The target was an RNA polymerase sigma factor 70 region 4 type 2 domain-containing protein from a Bacillota bacterium.

Target sequence: MKVLKHIKKYVEGELFNYPIYKEALLQIKENTFLQQSANNLVPATKDKVPHPFLDRSTIRMEASISAIEDVLSILPEKYRRLIELRYFRSYKVGQVVDELDICVRNFFNYRDEAISFFAVRFGLI

Starting nanobody, numbered sequentially along the chain: QVQLQESGGGLVQAGGSLRLSCTASGRTIIDYSMGWFRQAPGKDREFVAAIFPRSDATDNAGSVKGRFTISRDNAKNTVYLQMNSLKPEDTAVYYCAADLYGMSRVSSYYDYWGQGTQVTVSS

In silico complex, binder last:
Amino acid sequence: MKVLKHIKKYVEGELFNYPIYKEALLQIKENTFLQQSANNLVPATKDKVPHPFLDRSTIRMEASISAIEDVLSILPEKYRRLIELRYFRSYKVGQVVDELDICVRNFFNYRDEAISFFAVRFGLI
Amino acid sequence: QVQLQESGGGLVQAGGSLRLSCTASGRTIIDYSMGWFRQAPGKDREFVAAIFPRSDATDNAGSVKGRFTISRDNAKNTVYLQMNSLKPEDTAVYYCAADLYGMSRVSSYYDYWGQGTQVTVSS
Repeated sequence: MKVLKHIKKYVEGELFNYPIYKEALLQIKENTFLQQSANNLVPATKDKVPHPFLDRSTIRMEASISAIEDVLSILPEKYRRLIELRYFRSYKVGQVVDELDICVRNFFNYRDEAISFFAVRFGLI
Repeated sequence: QVQLQESGGGLVQAGGSLRLSCTASGRTIIDYSMGWFRQAPGKDREFVAAIFPRSDATDNAGSVKGRFTISRDNAKNTVYLQMNSLKPEDTAVYYCAADLYGMSRVSSYYDYWGQGTQVTVSS
């Protein structure tokens, strides 16, 4: 199935953001744990309540990470390696095709097929 | 970050079984892709098996498929490699590795490594 250009761009954006989201979420989890462990006192004000904007951002990052990891767990290895190299490791297309020993045409075909799996999981198609 | 310690290596006769353990500290392994690699003398480090973050989905090298099983126990922060039907060619140092971003068969993408445990399979 052919994926619309704007859906493809959205999926690619989420894939490029995945390592950033993953690292940020781990830092948030670590900071929350350390704060709870160090803080035996209940704050007198609402200042410790996370900013609502940050809470929404955390929920969105978790949803994106979860959706991406669900798809990665069912993708065939060749598509999974392509996604990892291109989006998580930021390889250029030429580097990916050399690493995977494929041609440029197959790179784009495999990329588009993989993107359709993510688009379905994201509920975009 | 993540510190990894392998255990459970040793000498075993061909056809036997062995279970390797890899205990992590510093971070919980649920967020990581965990993998096992091995290196025989004079050879390059070889992918053995990996397990996805937050799931039980796994990937195994063809040479060990059906014989080796990777698993994890998040409560113990430990990854296991169950090795059955061992062959002399399985003799190697086995390394545990962790990668935050995905499951890869390429060792250079794993950021955290254990010190390794020797497995020797006698004929």

Every structure and effect on binding here was a computational prediction, and none was measured.

## Variant 1: R54S and M103K

In the nanobody, Arg54 of CDR2 sat near the like charge of target Lys29, while Met103 of CDR3 packed on target Arg80 and hydrogen-bonded through its backbone to Glu84. When modeled, R54S with M103K appeared to impair binding. No reliable pose emerged. A lysine beside Arg80 may have been repelled, but either substitution could have been responsible.

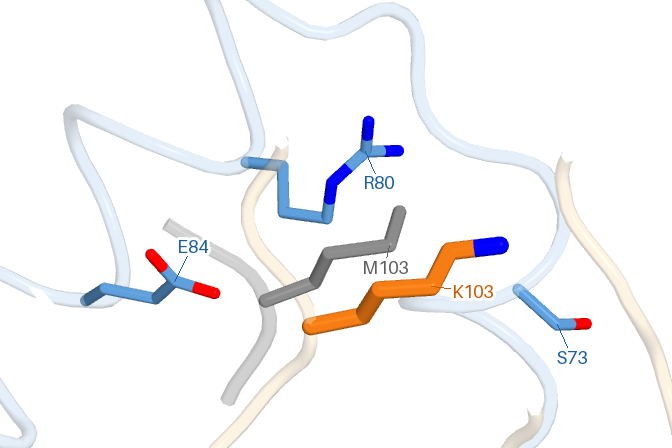
M103K is shown with target Ser73, Arg80 and Glu84, with the old side chain gray, the new one orange and target residues blue. Each close-up shows one of several predicted models, with close polar atoms joined by dashes; some don't hold up in repeat predictions, and the text doesn't count them.

## Variant 2: F52N and L100Q

Phe52 in CDR2 rested against target Leu72, Ser73 and Arg80, and Leu100 in CDR3 lay along Lys22, Glu23 and Leu26 of a target helix. The predicted outcome for F52N with L100Q, relative to the running best, was a large loss. The nanobody could not be placed with confidence. Both substitutions traded a hydrophobic side chain for a polar amide, probably weakening the packing.

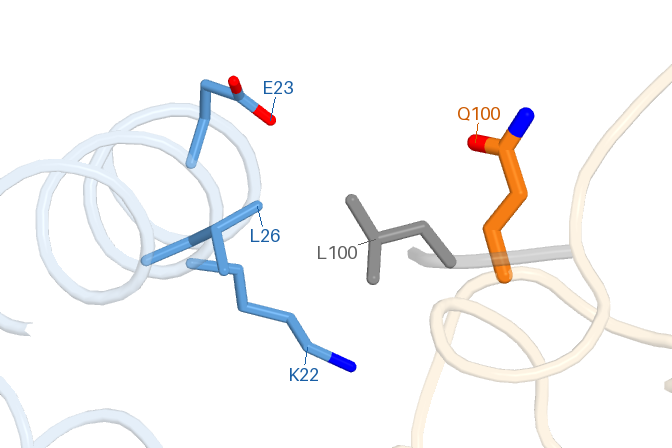
L100Q is shown with target Lys22, Glu23 and Leu26.

## Variant 3: P53G and R54A

Pro53 touched target Glu69, and its neighbor Arg54 lay near target Lys29. P53G with R54A was evaluated for binding, and the computed call was unfavorable. The pose was uncertain. Replacing rigid proline with glycine may have loosened CDR2, and removing Arg54 did not compensate, despite its apparently awkward charge.

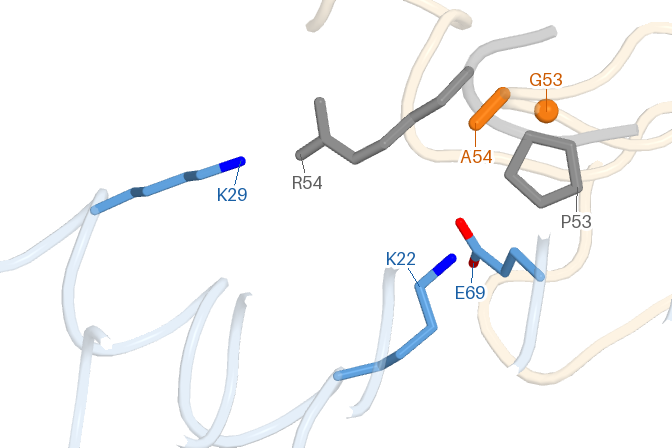
P53G and R54A are shown with target Lys22, Lys29 and Glu69.

## Variant 4: A57R and D99N

Ala57 in CDR2 contacted target Ser73, and Asp99 in CDR3 formed a salt bridge with Arg89 in a target loop. According to the structural model, A57R with D99N increased binding, and this variant became the running best.

Arg57 still rested on Ser73, while Asn99 held Arg89 through a hydrogen bond. Elsewhere, nanobody Arg27 gained packing on target Leu26, and nanobody Tyr109 on target Glu84. Arg54 now paired with target Glu69. The benefit may have come from this wider settling of the interface, and neither substitution could be credited alone.

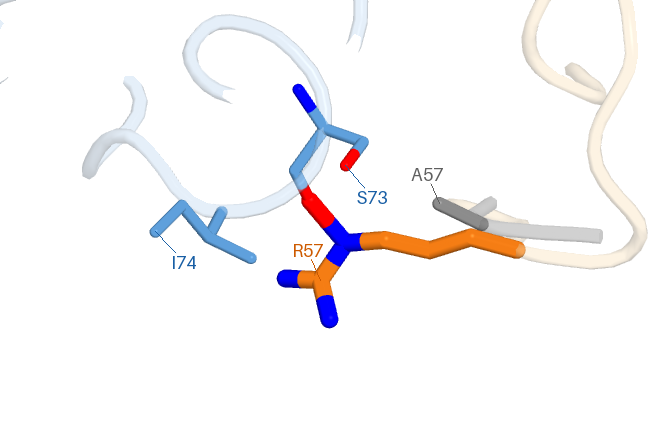
A57R is shown with target Ser73 and Ile74.

## Variant 5: F52S and R54S

Phe52 covered target Leu72, Ser73 and Arg80, while Arg54 bridged to target Glu69, with Lys22 nearby. The variant carrying F52S and R54S looked like a large step backward in the prediction. It had no dependable pose. Serines were probably too small to replace either the ring's packing or the arginine's reach and charge.

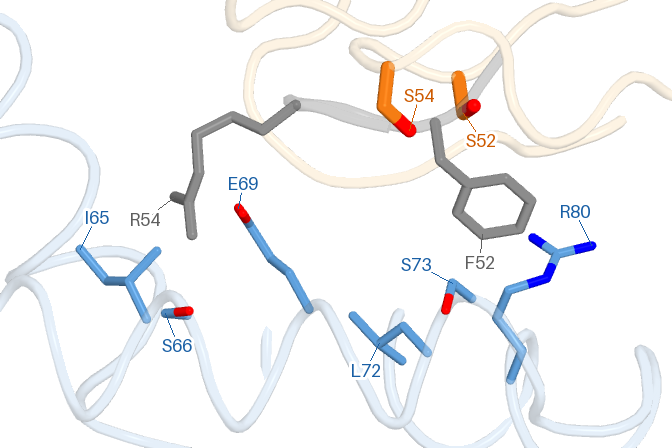
F52S and R54S are shown with target Ile65, Ser66, Glu69, Leu72, Ser73 and Arg80.

## Variant 6: M103R and Y109D

Met103 leaned on target Arg80. Tyr109, further along CDR3, packed on target Glu84, Leu85 and Arg89, with a backbone hydrogen bond to Arg89. Modeling M103R with Y109D suggested weaker binding.

Arg103 formed a salt bridge with target Glu77 but sat near positive Arg80. Asp109 bridged to target Arg81 and Arg89 but sat near negative Glu84, which also lost its hydrogen bond to nanobody Ser104. On a surface of mixed charges, repulsion and lost packing may have outweighed the new salt bridges.

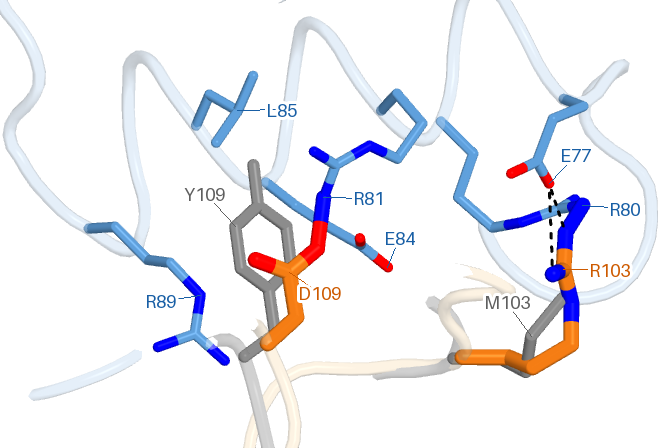
M103R and Y109D are shown with target Glu77, Arg80, Arg81, Glu84, Leu85 and Arg89.

## Variant 7: N99Y and Y110T

Asn99 hydrogen-bonded to target Arg89, whereas Tyr110 in CDR3 had no lasting contact. Against the running best, the predicted outcome for N99Y with Y110T was a wash, and neither was kept. Neither new side chain engaged the target steadily, and neighboring residues gained some packing and lost some. The Asn99 hydrogen bond therefore seemed dispensable.

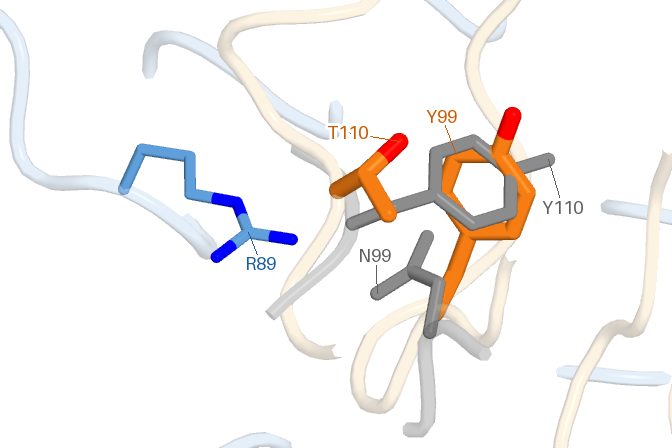
N99Y and Y110T are shown with target Arg89.

## Variant 8: R54L and R57Y

Arg54 paired with target Glu69, and Arg57 lay against target Ser73. When R54L with R57Y was evaluated, the predicted effect was strongly unfavorable. The model found no convincing placement. Removing these positive charges may have left CDR2 poorly matched to the helix bearing Glu69.

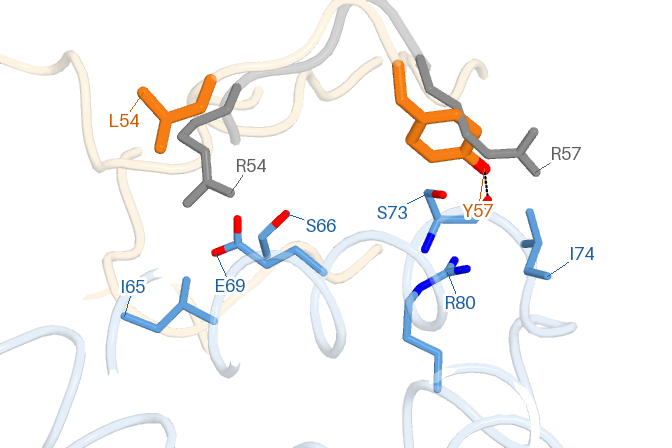
R54L and R57Y are shown with target Ile65, Ser66, Glu69, Ser73, Ile74 and Arg80.

## Variant 9: G102L and Y109E

Gly102 in CDR3 made a backbone hydrogen bond to target Tyr18, and Tyr109 rested on target Glu84, Leu85 and Arg89. The structural model indicated that G102L with Y109E decreased binding.

Leu102 reached target Leu72, Arg80 and Glu84, but nanobody Met103 lost its packing on Arg80 and Ser104 its bond to Glu84. Glu109 kept the backbone bond to Arg89 while placing negative charge near Glu84. The leucine may have crowded its neighbors, and the glutamate gained no salt bridge to offset repulsion.

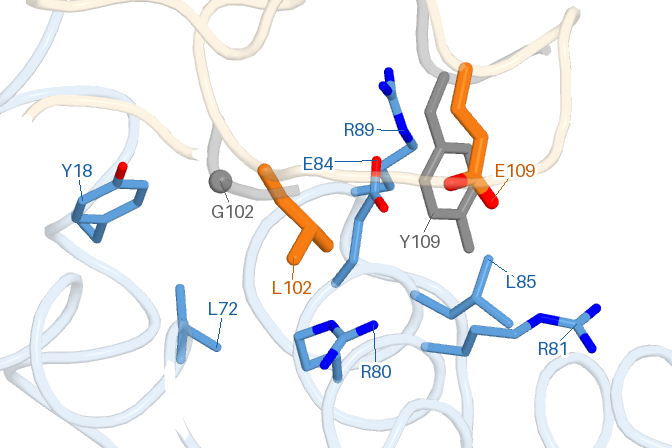
G102L and Y109E are shown with target Tyr18, Leu72, Arg80, Arg81, Glu84, Leu85 and Arg89.

## Variant 10: F52W and Y101D

Phe52 sat on target Leu72, Ser73 and Arg80. Tyr101 in CDR3 packed against target Pro19 and Phe88 and hydrogen-bonded to Glu23. In the prediction, F52W with Y101D looked like a major setback. No trustworthy pose remained. Tryptophan may have been too bulky, while aspartate would have removed ring packing and brought a like charge toward Glu23.

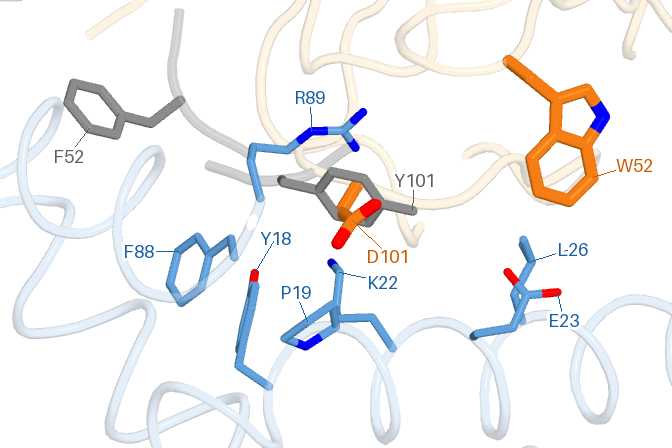
F52W and Y101D are shown with target Tyr18, Pro19, Lys22, Glu23, Leu26, Phe88 and Arg89.

## Variant 11: F52S and Y110K

Phe52 contacted the target patch around Leu72, while Tyr110 made no persistent contact. As modeled, F52S with Y110K appeared to impair binding severely, and the pose was unresolved. Since position 110 had seemed tolerant earlier, lost packing at 52 was the likelier cause, though the added lysine could not be excluded.

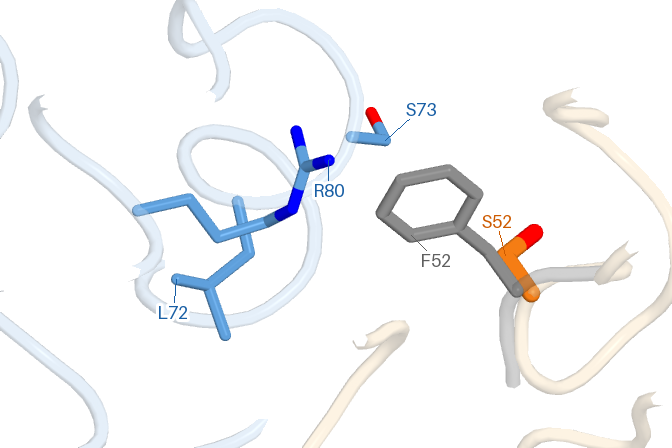
F52S is shown with target Leu72, Ser73 and Arg80, with the variant laid onto the earlier design's pose.

## Variant 12: G102E and M103Q

Gly102 bonded through its backbone to target Tyr18, and Met103 packed on target Arg80. The computed outcome for G102E with M103Q was a heavy loss against the running best. The complex could not be modeled confidently. Glutamate may have crowded a tight stretch of CDR3, and glutamine offered a less hydrophobic surface than methionine.

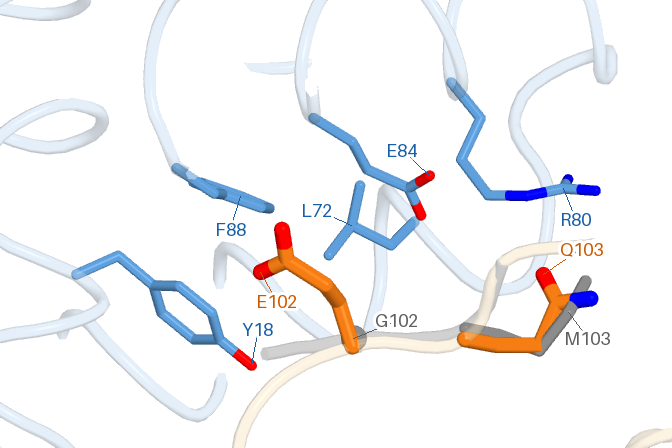
G102E and M103Q are shown with target Tyr18, Leu72, Arg80, Glu84 and Phe88, with the variant laid onto the earlier design's pose.

## Variant 13: F52S and Y101I

Phe52 packed around target Leu72, and Tyr101 contacted target Pro19, Glu23 and Phe88. The computed call on F52S with Y101I was strongly unfavorable, with no credible pose. Isoleucine could not supply tyrosine's hydrogen bond, but its cost was unclear because every variant containing F52S had fared similarly.

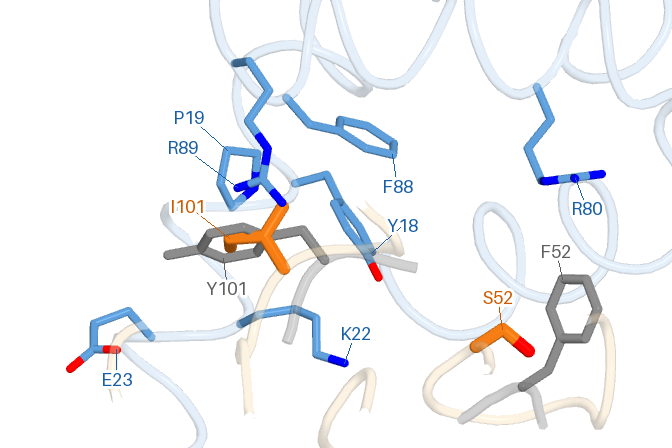
F52S and Y101I are shown with target Tyr18, Pro19, Lys22, Glu23, Arg80, Phe88 and Arg89.

## Variant 14: F52M and Y109D

Phe52 lay on target Leu72, Ser73 and Arg80, and Tyr109 on target Glu84, Leu85 and Arg89. According to the model, F52M with Y109D greatly increased binding, making this the running best.

Met52 packed on Glu69, Leu72 and Ser73. Nanobody Arg57 gained hydrogen bonds to the target backbone at Leu72 and Leu75, although Pro53 and Gly102 lost their contacts. Asp109 formed a salt bridge with Arg89 and a hydrogen bond with target Tyr91, this time without sitting close to Glu84.

Flexible, hydrophobic methionine may have preserved packing while letting CDR2 settle differently. Y109D had also appeared in a variant predicted to be worse, so its value may have depended on its partner substitution.

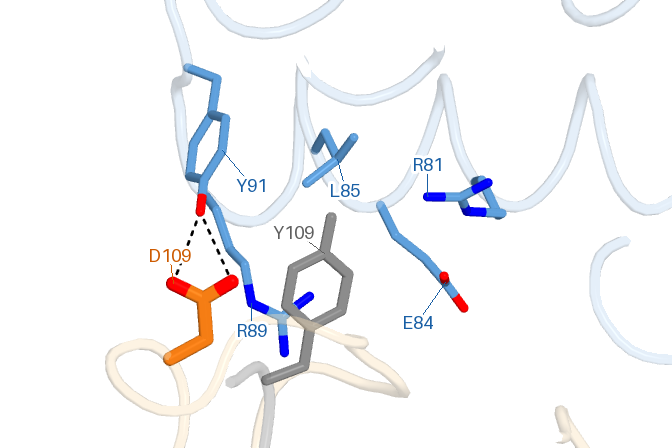
Y109D is shown with target Arg81, Glu84, Leu85, Arg89 and Tyr91.

## Variant 15: M52E and S104A

Met52 touched target Glu69, Leu72 and Ser73, while Ser104 in CDR3 only grazed target Arg89. M52E with S104A looked like a substantial step backward in the model, and no clear pose emerged. Since Ser104 had little contact to lose, the likelier problem was a negative charge against Leu72 and beside Glu69.

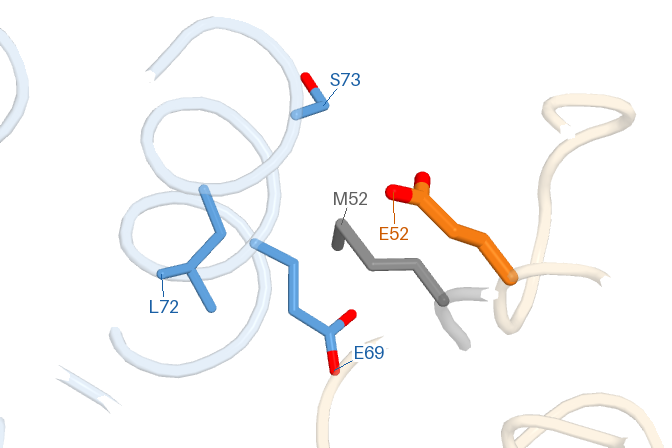
M52E is shown with target Glu69, Leu72 and Ser73.

## Variant 16: S104F

Ser104 made only glancing contact with target Arg89. Modeled on its own, S104F appeared to enhance binding, and it was kept.

Phe104 packed on target Glu84, Leu85 and Arg89, the surface Tyr109 had once covered. Nanobody Tyr101 also gained packing on Arg89, and Met103 a backbone bond to target Arg80, while CDR2 shed some contacts. The gain belonged to this substitution, probably because its ring covered Leu85 and the nonpolar stems of the charged neighbors.

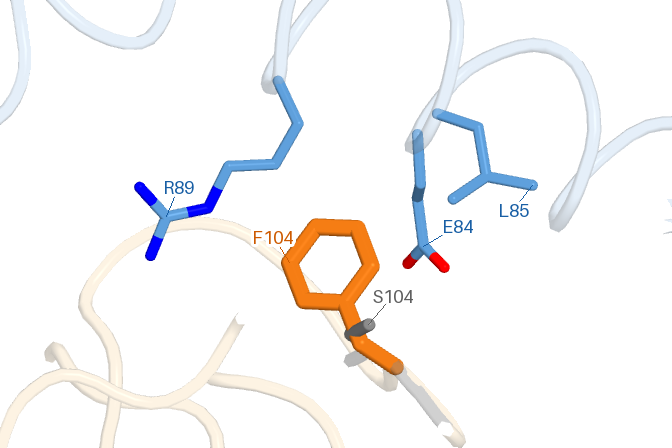
S104F is shown with target Glu84, Leu85 and Arg89.

## What the predictions favored

The overall best design carried F52M, A57R, D99N, S104F and Y109D. It had a confident modeled interface and was predicted to bind far better than the start.

Final sequence: QVQLQESGGGLVQAGGSLRLSCTASGRTIIDYSMGWFRQAPGKDREFVAAIMPRSDRTDNAGSVKGRFTISRDNAKNTVYLQMNSLKPEDTAVYYCAANLYGMFRVSSDYDYWGQGTQVTVSS

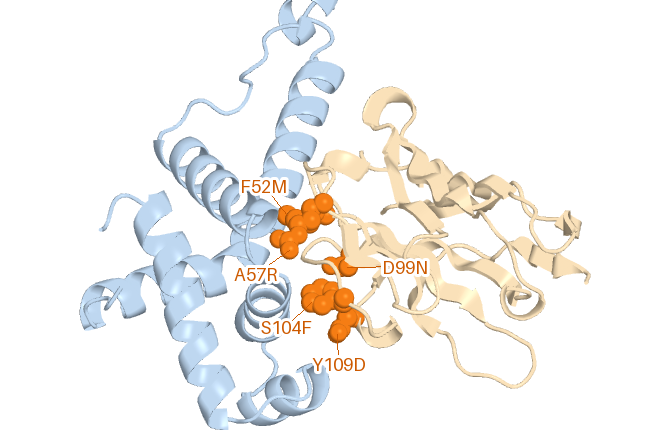
The final complex is shown with the target pale blue, the nanobody pale orange and the side chains that differ from the start as orange spheres.

In CDR2, the predictions favored a medium-sized hydrophobic side chain at 52 against target Leu72 and Ser73, with methionine in the best design. They also favored arginine at 54 for target Glu69 and at 57 for the backbone at Leu72 and Leu75.

In CDR3, they favored keeping Leu100 and Tyr101 against the target helix around Lys22 and Glu23, a small residue at 102, and Met103 on target Arg80. An aromatic ring at 104 over target Leu85 was the only individually isolated gain, and it accompanied Asp109 at target Arg89 and Tyr91. Untested salt bridges completed the interface, joining nanobody Arg27, Asp31, Asp59, Arg105 and Asp111 to target Glu30, Lys29, Arg80, Glu77 and Arg89, respectively.

The predictions argued against polar or oversized residues at 52, removing Arg54, and polar replacements for the packing residues of CDR3, although these readings came from paired substitutions. New charges around target Arg80 and Glu84 also called for caution, because a side chain that reached an opposite charge there could easily meet a like one.